Biochemist: The target is a bacterial HicA family toxin from a type II toxin-antitoxin system.

Target sequence: MKLPVVSSADVERVLKKTGFKYAPKRERGSHKAFYKEESGKKRLVIVPERKSIPKGTLMAILEQAGLSREEFIEILKR

Starting nanobody, numbered sequentially: QVQLVESGGGLVQAGGSLRLSCAASGFTISSSIMHWYRQAPGKEREWVAAIISRDGDTHYADSVKGRFTISRDNAKNTVYLQMNSLKPEDTAVYYCNVQPLYSGRNGNNYWGQGTQVTVSS

Predicted structure:
Amino acid sequence: MKLPVVSSADVERVLKKTGFKYAPKRERGSHKAFYKEESGKKRLVIVPERKSIPKGTLMAILEQAGLSREEFIEILKR
Amino acid sequence: QVQLVESGGGLVQAGGSLRLSCAASGFTISSSIMHWYRQAPGKEREWVAAIISRDGDTHYADSVKGRFTISRDNAKNTVYLQMNSLKPEDTAVYYCNVQPLYSGRNGNNYWGQGTQVTVSS
Repeated sequence: MKLPVVSSADVERVLKKTGFKYAPKRERGSHKAFYKEESGKKRLVIVPERKSIPKGTLMAILEQAGLSREEFIEILKR
Repeated sequence: QVQLVESGGGLVQAGGSLRLSCAASGFTISSSIMHWYRQAPGKEREWVAAIISRDGDTHYADSVKGRFTISRDNAKNTVYLQMNSLKPEDTAVYYCNVQPLYSGRNGNNYWGQGTQVTVSS
């Protein structure tokens, strides 16, 4: 199954639907940090602000988020 | 070809310190997000710390905050993890990981082979 071309807004929507919360910080770059906490362990995902996220960056985001390619696409459609 | 090589692990007593290094080749860390993860035997890999190499912004898991410091030296293309006040629960294989920020079509999520940290009580 091929990864779609997505924006940072698309990725953020999927992250929020899977329980990640935006962690506002004093930021100097074009990125946002998202955290998800389960059983006292924290998971971090950094999303660059882009209209089109490079596929390598998207794959890294999915791994950090604990999402398969198929799960991402399914949630994106909701 | 991208490579990440971790070093600096070892055996240390509780309360001690270690400094891990991650030497990167095949890309310039200044355009990437660099992570440390760890995995204890029989457990899932867990995120520890991250640094956005360009501006130095850092993030930490709650279990290591105040004890661990992630840093980088862009000139040496190397990321570090200073681990202080070590506890037996910090025992794990520590992995360096690069998240490409601006990589092109073939940008990939890369991992090192890991370095063992063992903290005895």

Structural biologist: All structures and effects on binding here are computed estimates, untested by experiment.

Biochemist: Is the nanobody's Gly107Ala/Asn109Glu variant predicted to bind more tightly than the starting design, our reference?

Structural biologist: No; predicted binding is far weaker, with no reliable pose. In CDR3, Gly107 grazes target Gly56, and Asn109 hydrogen-bonds to target Glu63. Glutamate would replace that hydrogen-bond donor with a like charge, a plausible problem, though the edits aren't separated.

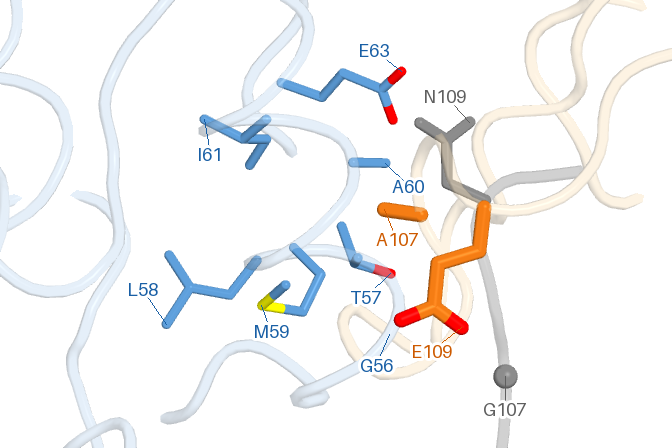
Asn109Glu/Gly107Ala is overlaid on the reference pose near target Gly56, Ala60 and Glu63, with old side chains gray, new ones orange and target residues blue. These views use one predicted model apiece and draw its polar contacts as dashes; the discussion ignores those that don't recur across predictions.

Biochemist: How's predicted binding affected by Gln99Arg/Leu101Phe?

Structural biologist: Very negatively. In the reference CDR3, Gln99 hydrogen-bonds to the target's Ile46 backbone and Gln64, while Leu101 rests against target Pro48. Both replacements are bulkier and may not fit, but the variant has no dependable pose to inspect.

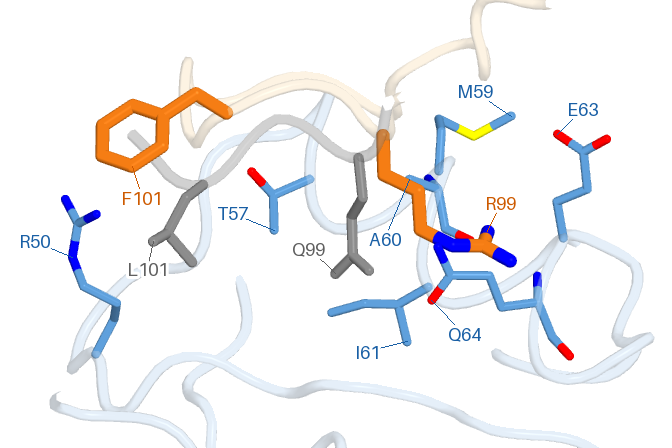
Gln99Arg/Leu101Phe is overlaid on the reference pose near target Thr57, Ala60 and Gln64.

Biochemist: Is the predicted effect of Asp57Tyr/His59Val/Gln99His/Asn108Val on affinity positive, negative, or null?

Structural biologist: Strongly negative, and the pose is uncertain. Asp57 and Asn108 only brush the target, but His59 in CDR2 hydrogen-bonds to target Tyr35 and lies against target Lys25 and Leu44. Valine's side chain can't make that bond, and histidine may not reproduce Gln99's bonds.

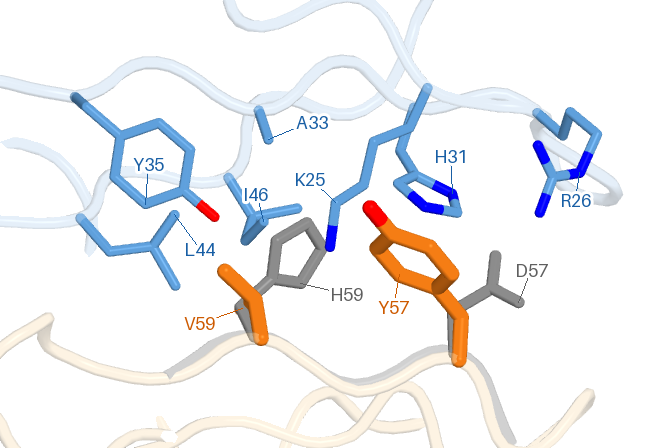
His59Val/Asp57Tyr is overlaid on the reference pose near target Lys25, His31, Tyr35 and Leu44.

Biochemist: Is Ile52Ser/Ser103Asp/Gly104Gln/Gly107Leu neutral as far as modeled binding goes?

Structural biologist: No, it's highly detrimental, leaving no credible pose. Serine would remove the hydrophobic bulk that CDR2's Ile52 sets against target His31. The three CDR3 positions have little or no target contact, though replacing two glycines could restrict the loop.

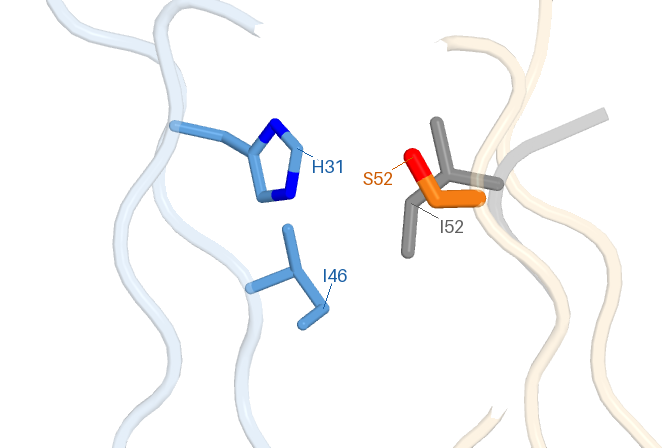
Ile52Ser is overlaid on the reference pose beside target His31 and Ile46.

Biochemist: How does predicted binding shift, if at all, with Ile33Ala/Pro100Asp?

Structural biologist: It shifts sharply downward, with no trustworthy pose. Ile33 in CDR1 meets target Ile46, which alanine may be too short to reach. Pro100 in CDR3 hydrogen-bonds through its backbone to target Thr57, and aspartate would trade its rigid ring for a charge.

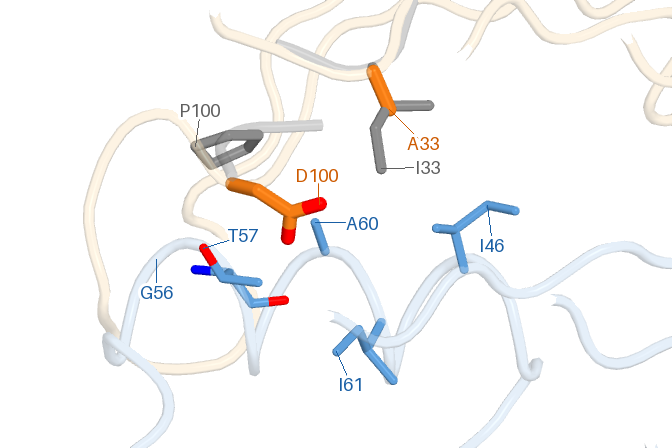
Pro100Asp/Ile33Ala is overlaid on the reference pose near target Ile46, Thr57 and Ala60.

Biochemist: Does Leu101Asn/Ser103Gly give better predicted affinity than the reference?

Structural biologist: No, poorer, and the placement is unreliable. Polar asparagine is probably a worse partner than leucine for target Pro48. Ser103 only skims target Pro54 and Thr57, but glycine could loosen CDR3.

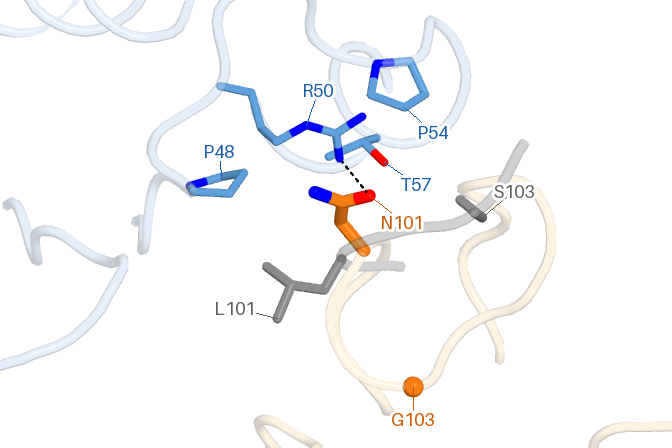
Leu101Asn/Ser103Gly is shown near target Pro48, Pro54 and Thr57.

Biochemist: Is the Pro100Leu variant expected to bind more tightly?

Structural biologist: No; expected binding is far weaker, and this edit alone leaves the pose uncertain. Leucine could in principle keep the backbone bond to target Thr57, so that contact doesn't explain it. I infer that proline's compact ring helps shape CDR3.

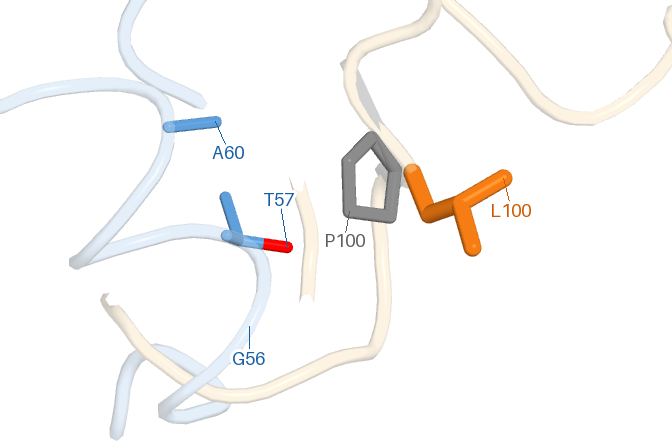
Pro100Leu is overlaid on the reference pose beside target Gly56, Thr57 and Ala60.

Biochemist: How's modeled binding affected by Gln99Trp/Ser103Tyr?

Structural biologist: Very negatively, with no convincing pose. Gln99 fits against target Ala60 and Gln64, and Ser103 sits near target Thr57. Large aromatic rings could crowd either spot, and tryptophan can't mimic an amide that both donates and accepts hydrogen bonds.

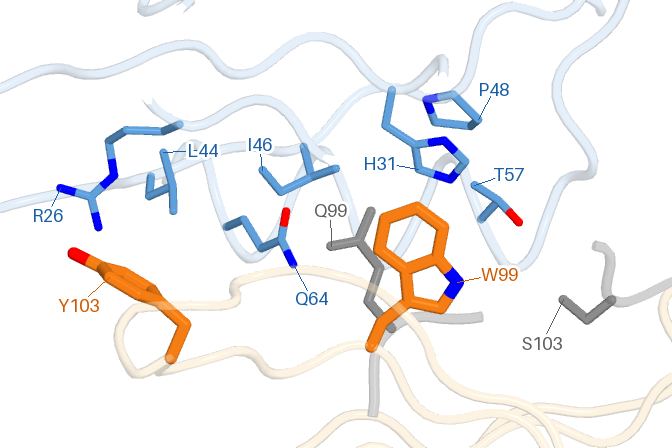
Gln99Trp/Ser103Tyr is shown with target Ile46, Pro48, Thr57 and Gln64.

Biochemist: Is the predicted effect of Ile33Val positive, negative, or null?

Structural biologist: Positive, so this becomes the reference. Valine keeps the contact with target Ile46, which binder Ile52 now touches too. Binder Tyr37 gains a hydrogen bond to target Gln64, while binder His35 switches from hydrogen bonding to packing there. Binder Thr58 and His59 lose their contacts with target Lys25. The slightly smaller side chain may let the surfaces settle together differently.

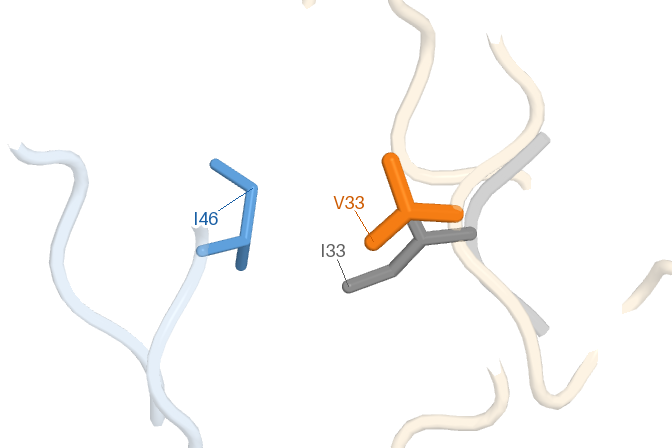
Ile33Val is shown beside target Ile46.

Biochemist: Is Leu101Lys/Asn109Arg neutral for predicted binding?

Structural biologist: No, it's highly detrimental, and no pose is dependable. Arginine looks like a reasonable partner for target Glu63, to which Asn109 hydrogen-bonds. But lysine brings a charge to where Leu101 now meets the target's nonpolar Ile46 and Pro48, which could outweigh any benefit.

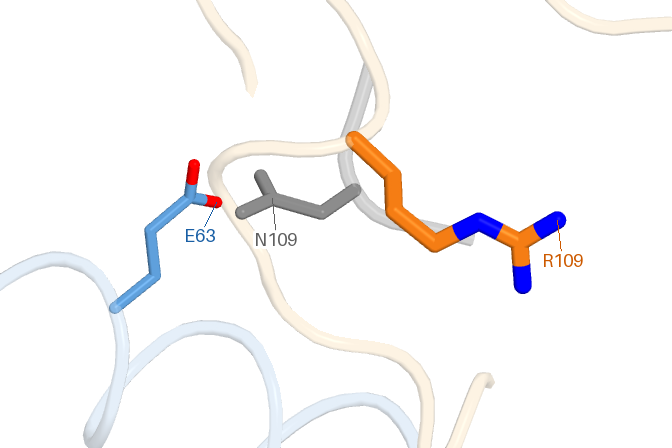
Asn109Arg is overlaid on the reference pose beside target Glu63.

Biochemist: Which way does modeled binding shift with Gln99Val/Leu101Thr?

Structural biologist: Steeply downward, without a reliable pose. Valine lacks the amide that Gln99 offers to the target's Ile46 backbone, and threonine would cover target Ile46 and Pro48 less well than leucine. Going smaller at these positions looks no more helpful than going larger.

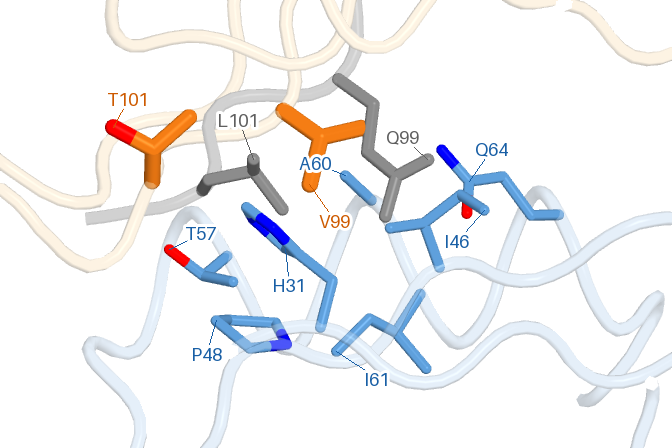
Gln99Val/Leu101Thr is shown near target Ile46, Pro48 and Gln64.

Biochemist: Does Ser53Thr/Asp57Ser/Pro100Phe/Tyr102Asp improve predicted affinity?

Structural biologist: No, it's poorer. Asp102 turns tyrosine's marginal contacts into a salt bridge with target Arg50, and Phe100 keeps the backbone bond to target Thr57, but proline's packing on target Ala60 is gone. Hydrogen bonds to target Gln64 pass from binder Tyr37 and Asn97 to His35 and Gln99. Neither Thr53 nor Ser57 engages the target. Given Pro100Leu, I suspect the lost proline.

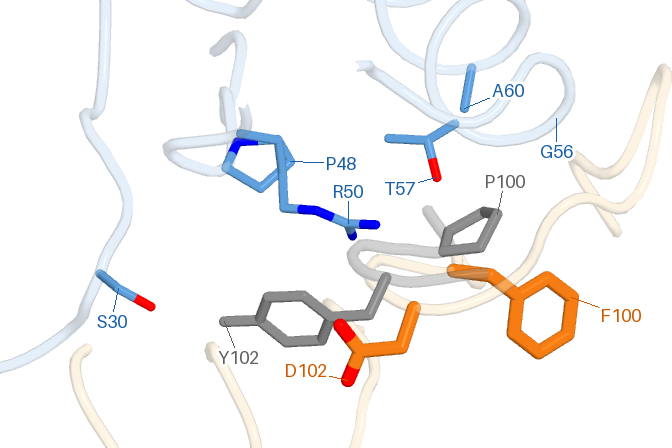
Tyr102Asp/Pro100Phe is shown near target Arg50, Thr57 and Ala60.

Biochemist: Is Val33Met/Ile52Gln/His59Ile/Asn106Asp predicted to bind more tightly than the reference?

Structural biologist: No; far more weakly, and in a different pose. Binder positions 33, 52 and 59 leave the target's Ile46, His31, Tyr35 and Leu44, and all three end up against target Met59. Asp106 loses asparagine's faint contacts. Changing three residues that face the target's strands probably undermines the original fit.

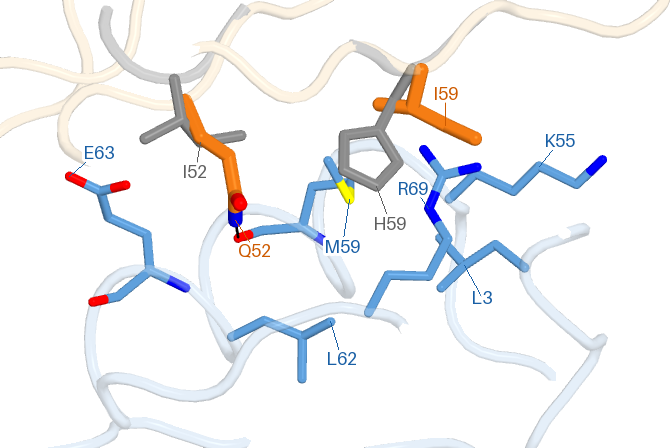
His59Ile/Ile52Gln is shown with the old binder overlaid on the new pose, near target Leu3, Met59 and Glu63.

Biochemist: How's predicted binding affected by Asp57Pro/Gln99Arg?

Structural biologist: Very negatively, and the pose is unresolved. Asp57 just grazes target His31, though proline could distort CDR2. Arginine again displaces Gln99 from its place by the target's Ile46 backbone and Gln64, making it a recurring suspect.

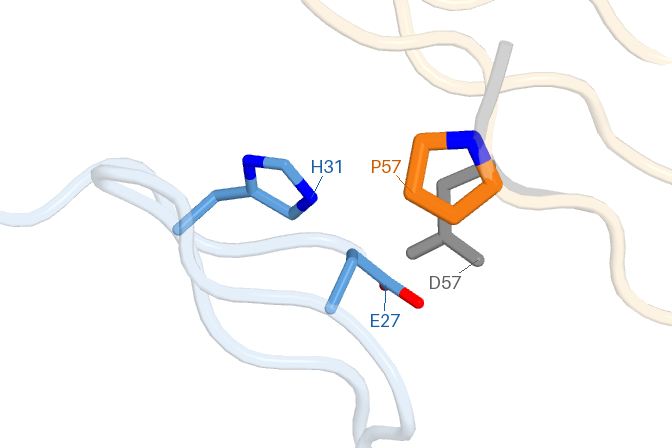
Asp57Pro is overlaid on the reference pose near target Glu27 and His31.

Biochemist: Is the modeled effect of Asp57Glu/Tyr102Asp/Asn106Glu/Gly107Arg positive, negative, or null?

Structural biologist: Positive, and all four carry into the new reference. They replace residues that hardly touch the target. The longer Glu57 forms a salt bridge with target Lys25 and a hydrogen bond to target His31. Asp102 pairs with target Arg50, and Glu106 pairs with target Arg69 while lying against target Leu3 and Lys55. Arg107 makes no lasting contact.

The backbones of binder Asp102 and Ser103 also bond to target Thr57, and Ser103 to target Gly56 as well. Matching acids to the target's basic residues probably helps, but no single edit can take the credit.

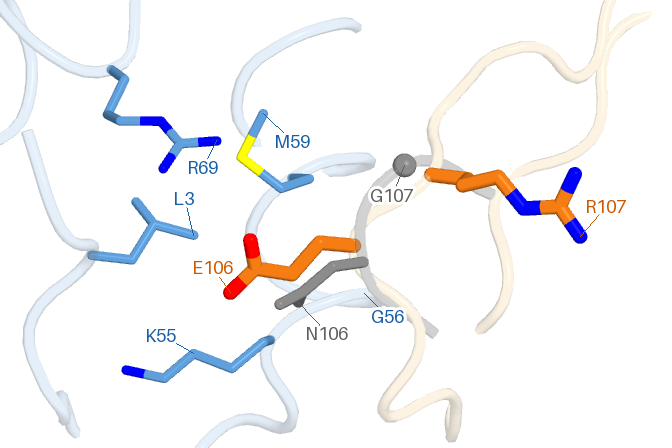
Asn106Glu/Gly107Arg is shown near target Leu3, Lys55 and Arg69.

Biochemist: Is Gly104Thr/Tyr110Arg neutral for predicted binding?

Structural biologist: No, it's beneficial, and the pair joins the reference. Tyr110 has no persistent target contact, whereas Arg110 reaches from CDR3 to rest on target Ala60 and form a salt bridge with target Glu63. Thr104, like the glycine, only brushes target Pro54, Lys55 and Gly56. The contacts point to arginine, though it isn't tried alone.

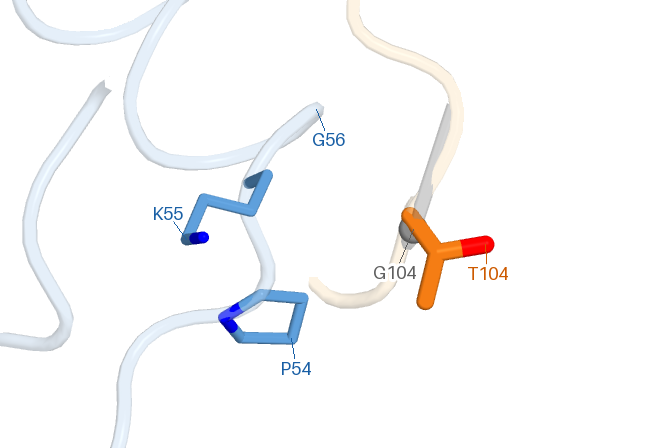
Gly104Thr is shown beside target Pro54, Lys55 and Gly56.

Biochemist: How does expected binding shift with Ile52Tyr/Arg105Lys?

Structural biologist: Far downward, with no credible pose. Ile52 sits against target His31 and Ile46, where tyrosine's long, flat ring may fit badly. Arg105 only skims target Gly56, and lysine keeps its charge, so that edit seems the less likely cause.

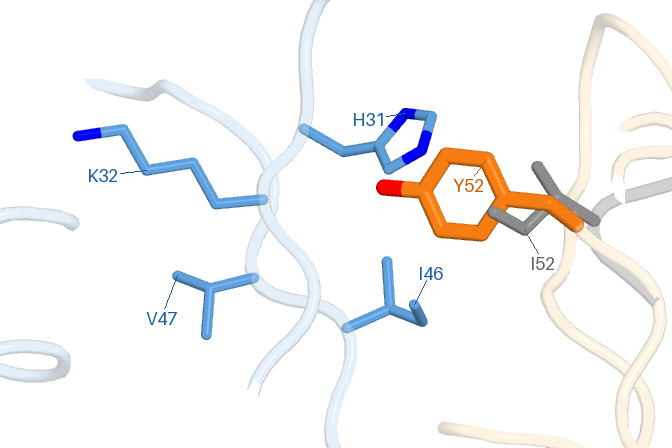
Ile52Tyr is overlaid on the reference pose near target His31 and Ile46.

Biochemist: Does His35Thr/Arg110Phe give better predicted affinity than the reference?

Structural biologist: No, much poorer. Thr35 in CDR1 loses histidine's contact with target Gln64, and Phe110 loses arginine's contacts with target Ala60 and Glu63. Binder Tyr37 and Asn97 also give up their bonds to target Gln64. Binder Gln99 gains one there, but that apparently can't make up for the losses along this helix.

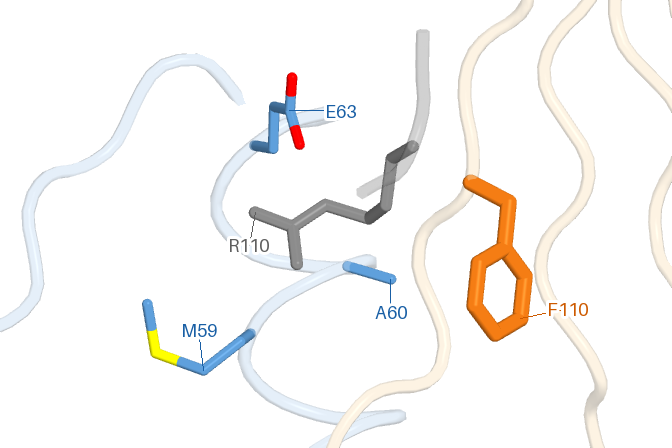
Arg110Phe is shown near target Met59, Ala60 and Glu63.

Biochemist: Is Ile52Leu/Arg54Gln/Leu101Met/Arg110Gly predicted to bind more tightly?

Structural biologist: No; predicted binding is far weaker, and the pose is doubtful. Glycine can't keep Arg110's salt bridge with target Glu63. Leu52 and Met101 stay hydrophobic but change the shapes presented to target His31, Ile46 and Pro48. Arg54 has no regular target contact to lose.

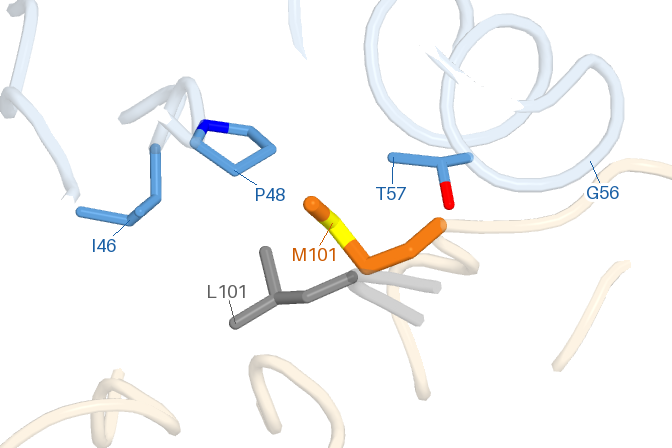
Leu101Met is overlaid on the reference pose near target Ile46, Pro48 and Thr57.

Biochemist: Which design comes out best overall?

Structural biologist: The one carrying Ile33Val/Asp57Glu/Tyr102Asp/Gly104Thr/Asn106Glu/Gly107Arg/Tyr110Arg. It is predicted to bind far better than the starting design, with a confidently modeled interface.

Its sequence is: QVQLVESGGGLVQAGGSLRLSCAASGFTISSSVMHWYRQAPGKEREWVAAIISRDGETHYADSVKGRFTISRDNAKNTVYLQMNSLKPEDTAVYYCNVQPLDSTRERNNRWGQGTQVTVSS

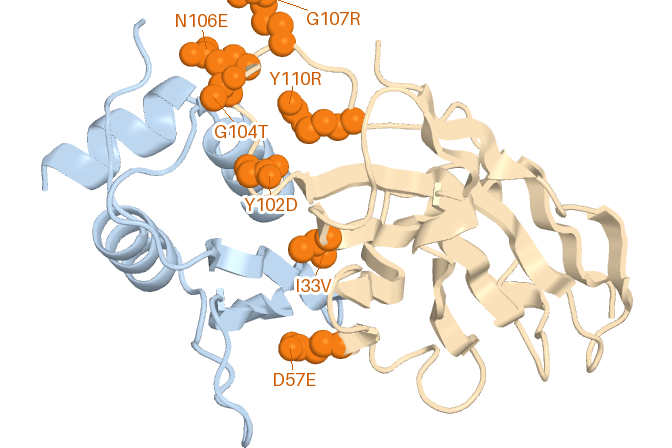
The whole final complex is shown with the target pale blue, the binder pale orange and side chains that differ from the start as orange spheres.

Biochemist: So what does this target want from a binder?

Structural biologist: The predictions favor modest, branched hydrophobic residues over the target's His31, Ile46 and Pro48, supplied by Val33, Ile52 and Leu101. Nearby, binder His59 hydrogen-bonds to target Tyr35, and framework Trp47 covers target Tyr35, Lys42 and Leu44.

At the helix, they favor polar partners around target Gln64: binder His35, Tyr37, Asn97 and Gln99, the last also bonding to the target's Ile46 backbone. They also favor keeping Pro100, which begins a stretch of CDR3 whose backbone, through Ser103, bonds to target Thr57.

Around that core, they favor complementary charges: binder Glu106 with target Arg69, Arg110 with target Glu63, and framework Glu46 and Asp62 with target Lys41 and Lys42. The salt bridges from binder Glu57 and Asp102 don't persist in the final model, so they look less essential, although Glu57 keeps its bond to target His31.

They argue against facing target Glu63 with an acid and against replacing binder Ile52, His59, Gln99, Pro100 or Leu101, though of those only Pro100 is changed alone. The modeled gains come from a small trim in the hydrophobic core and from edits where the binder has little contact to lose.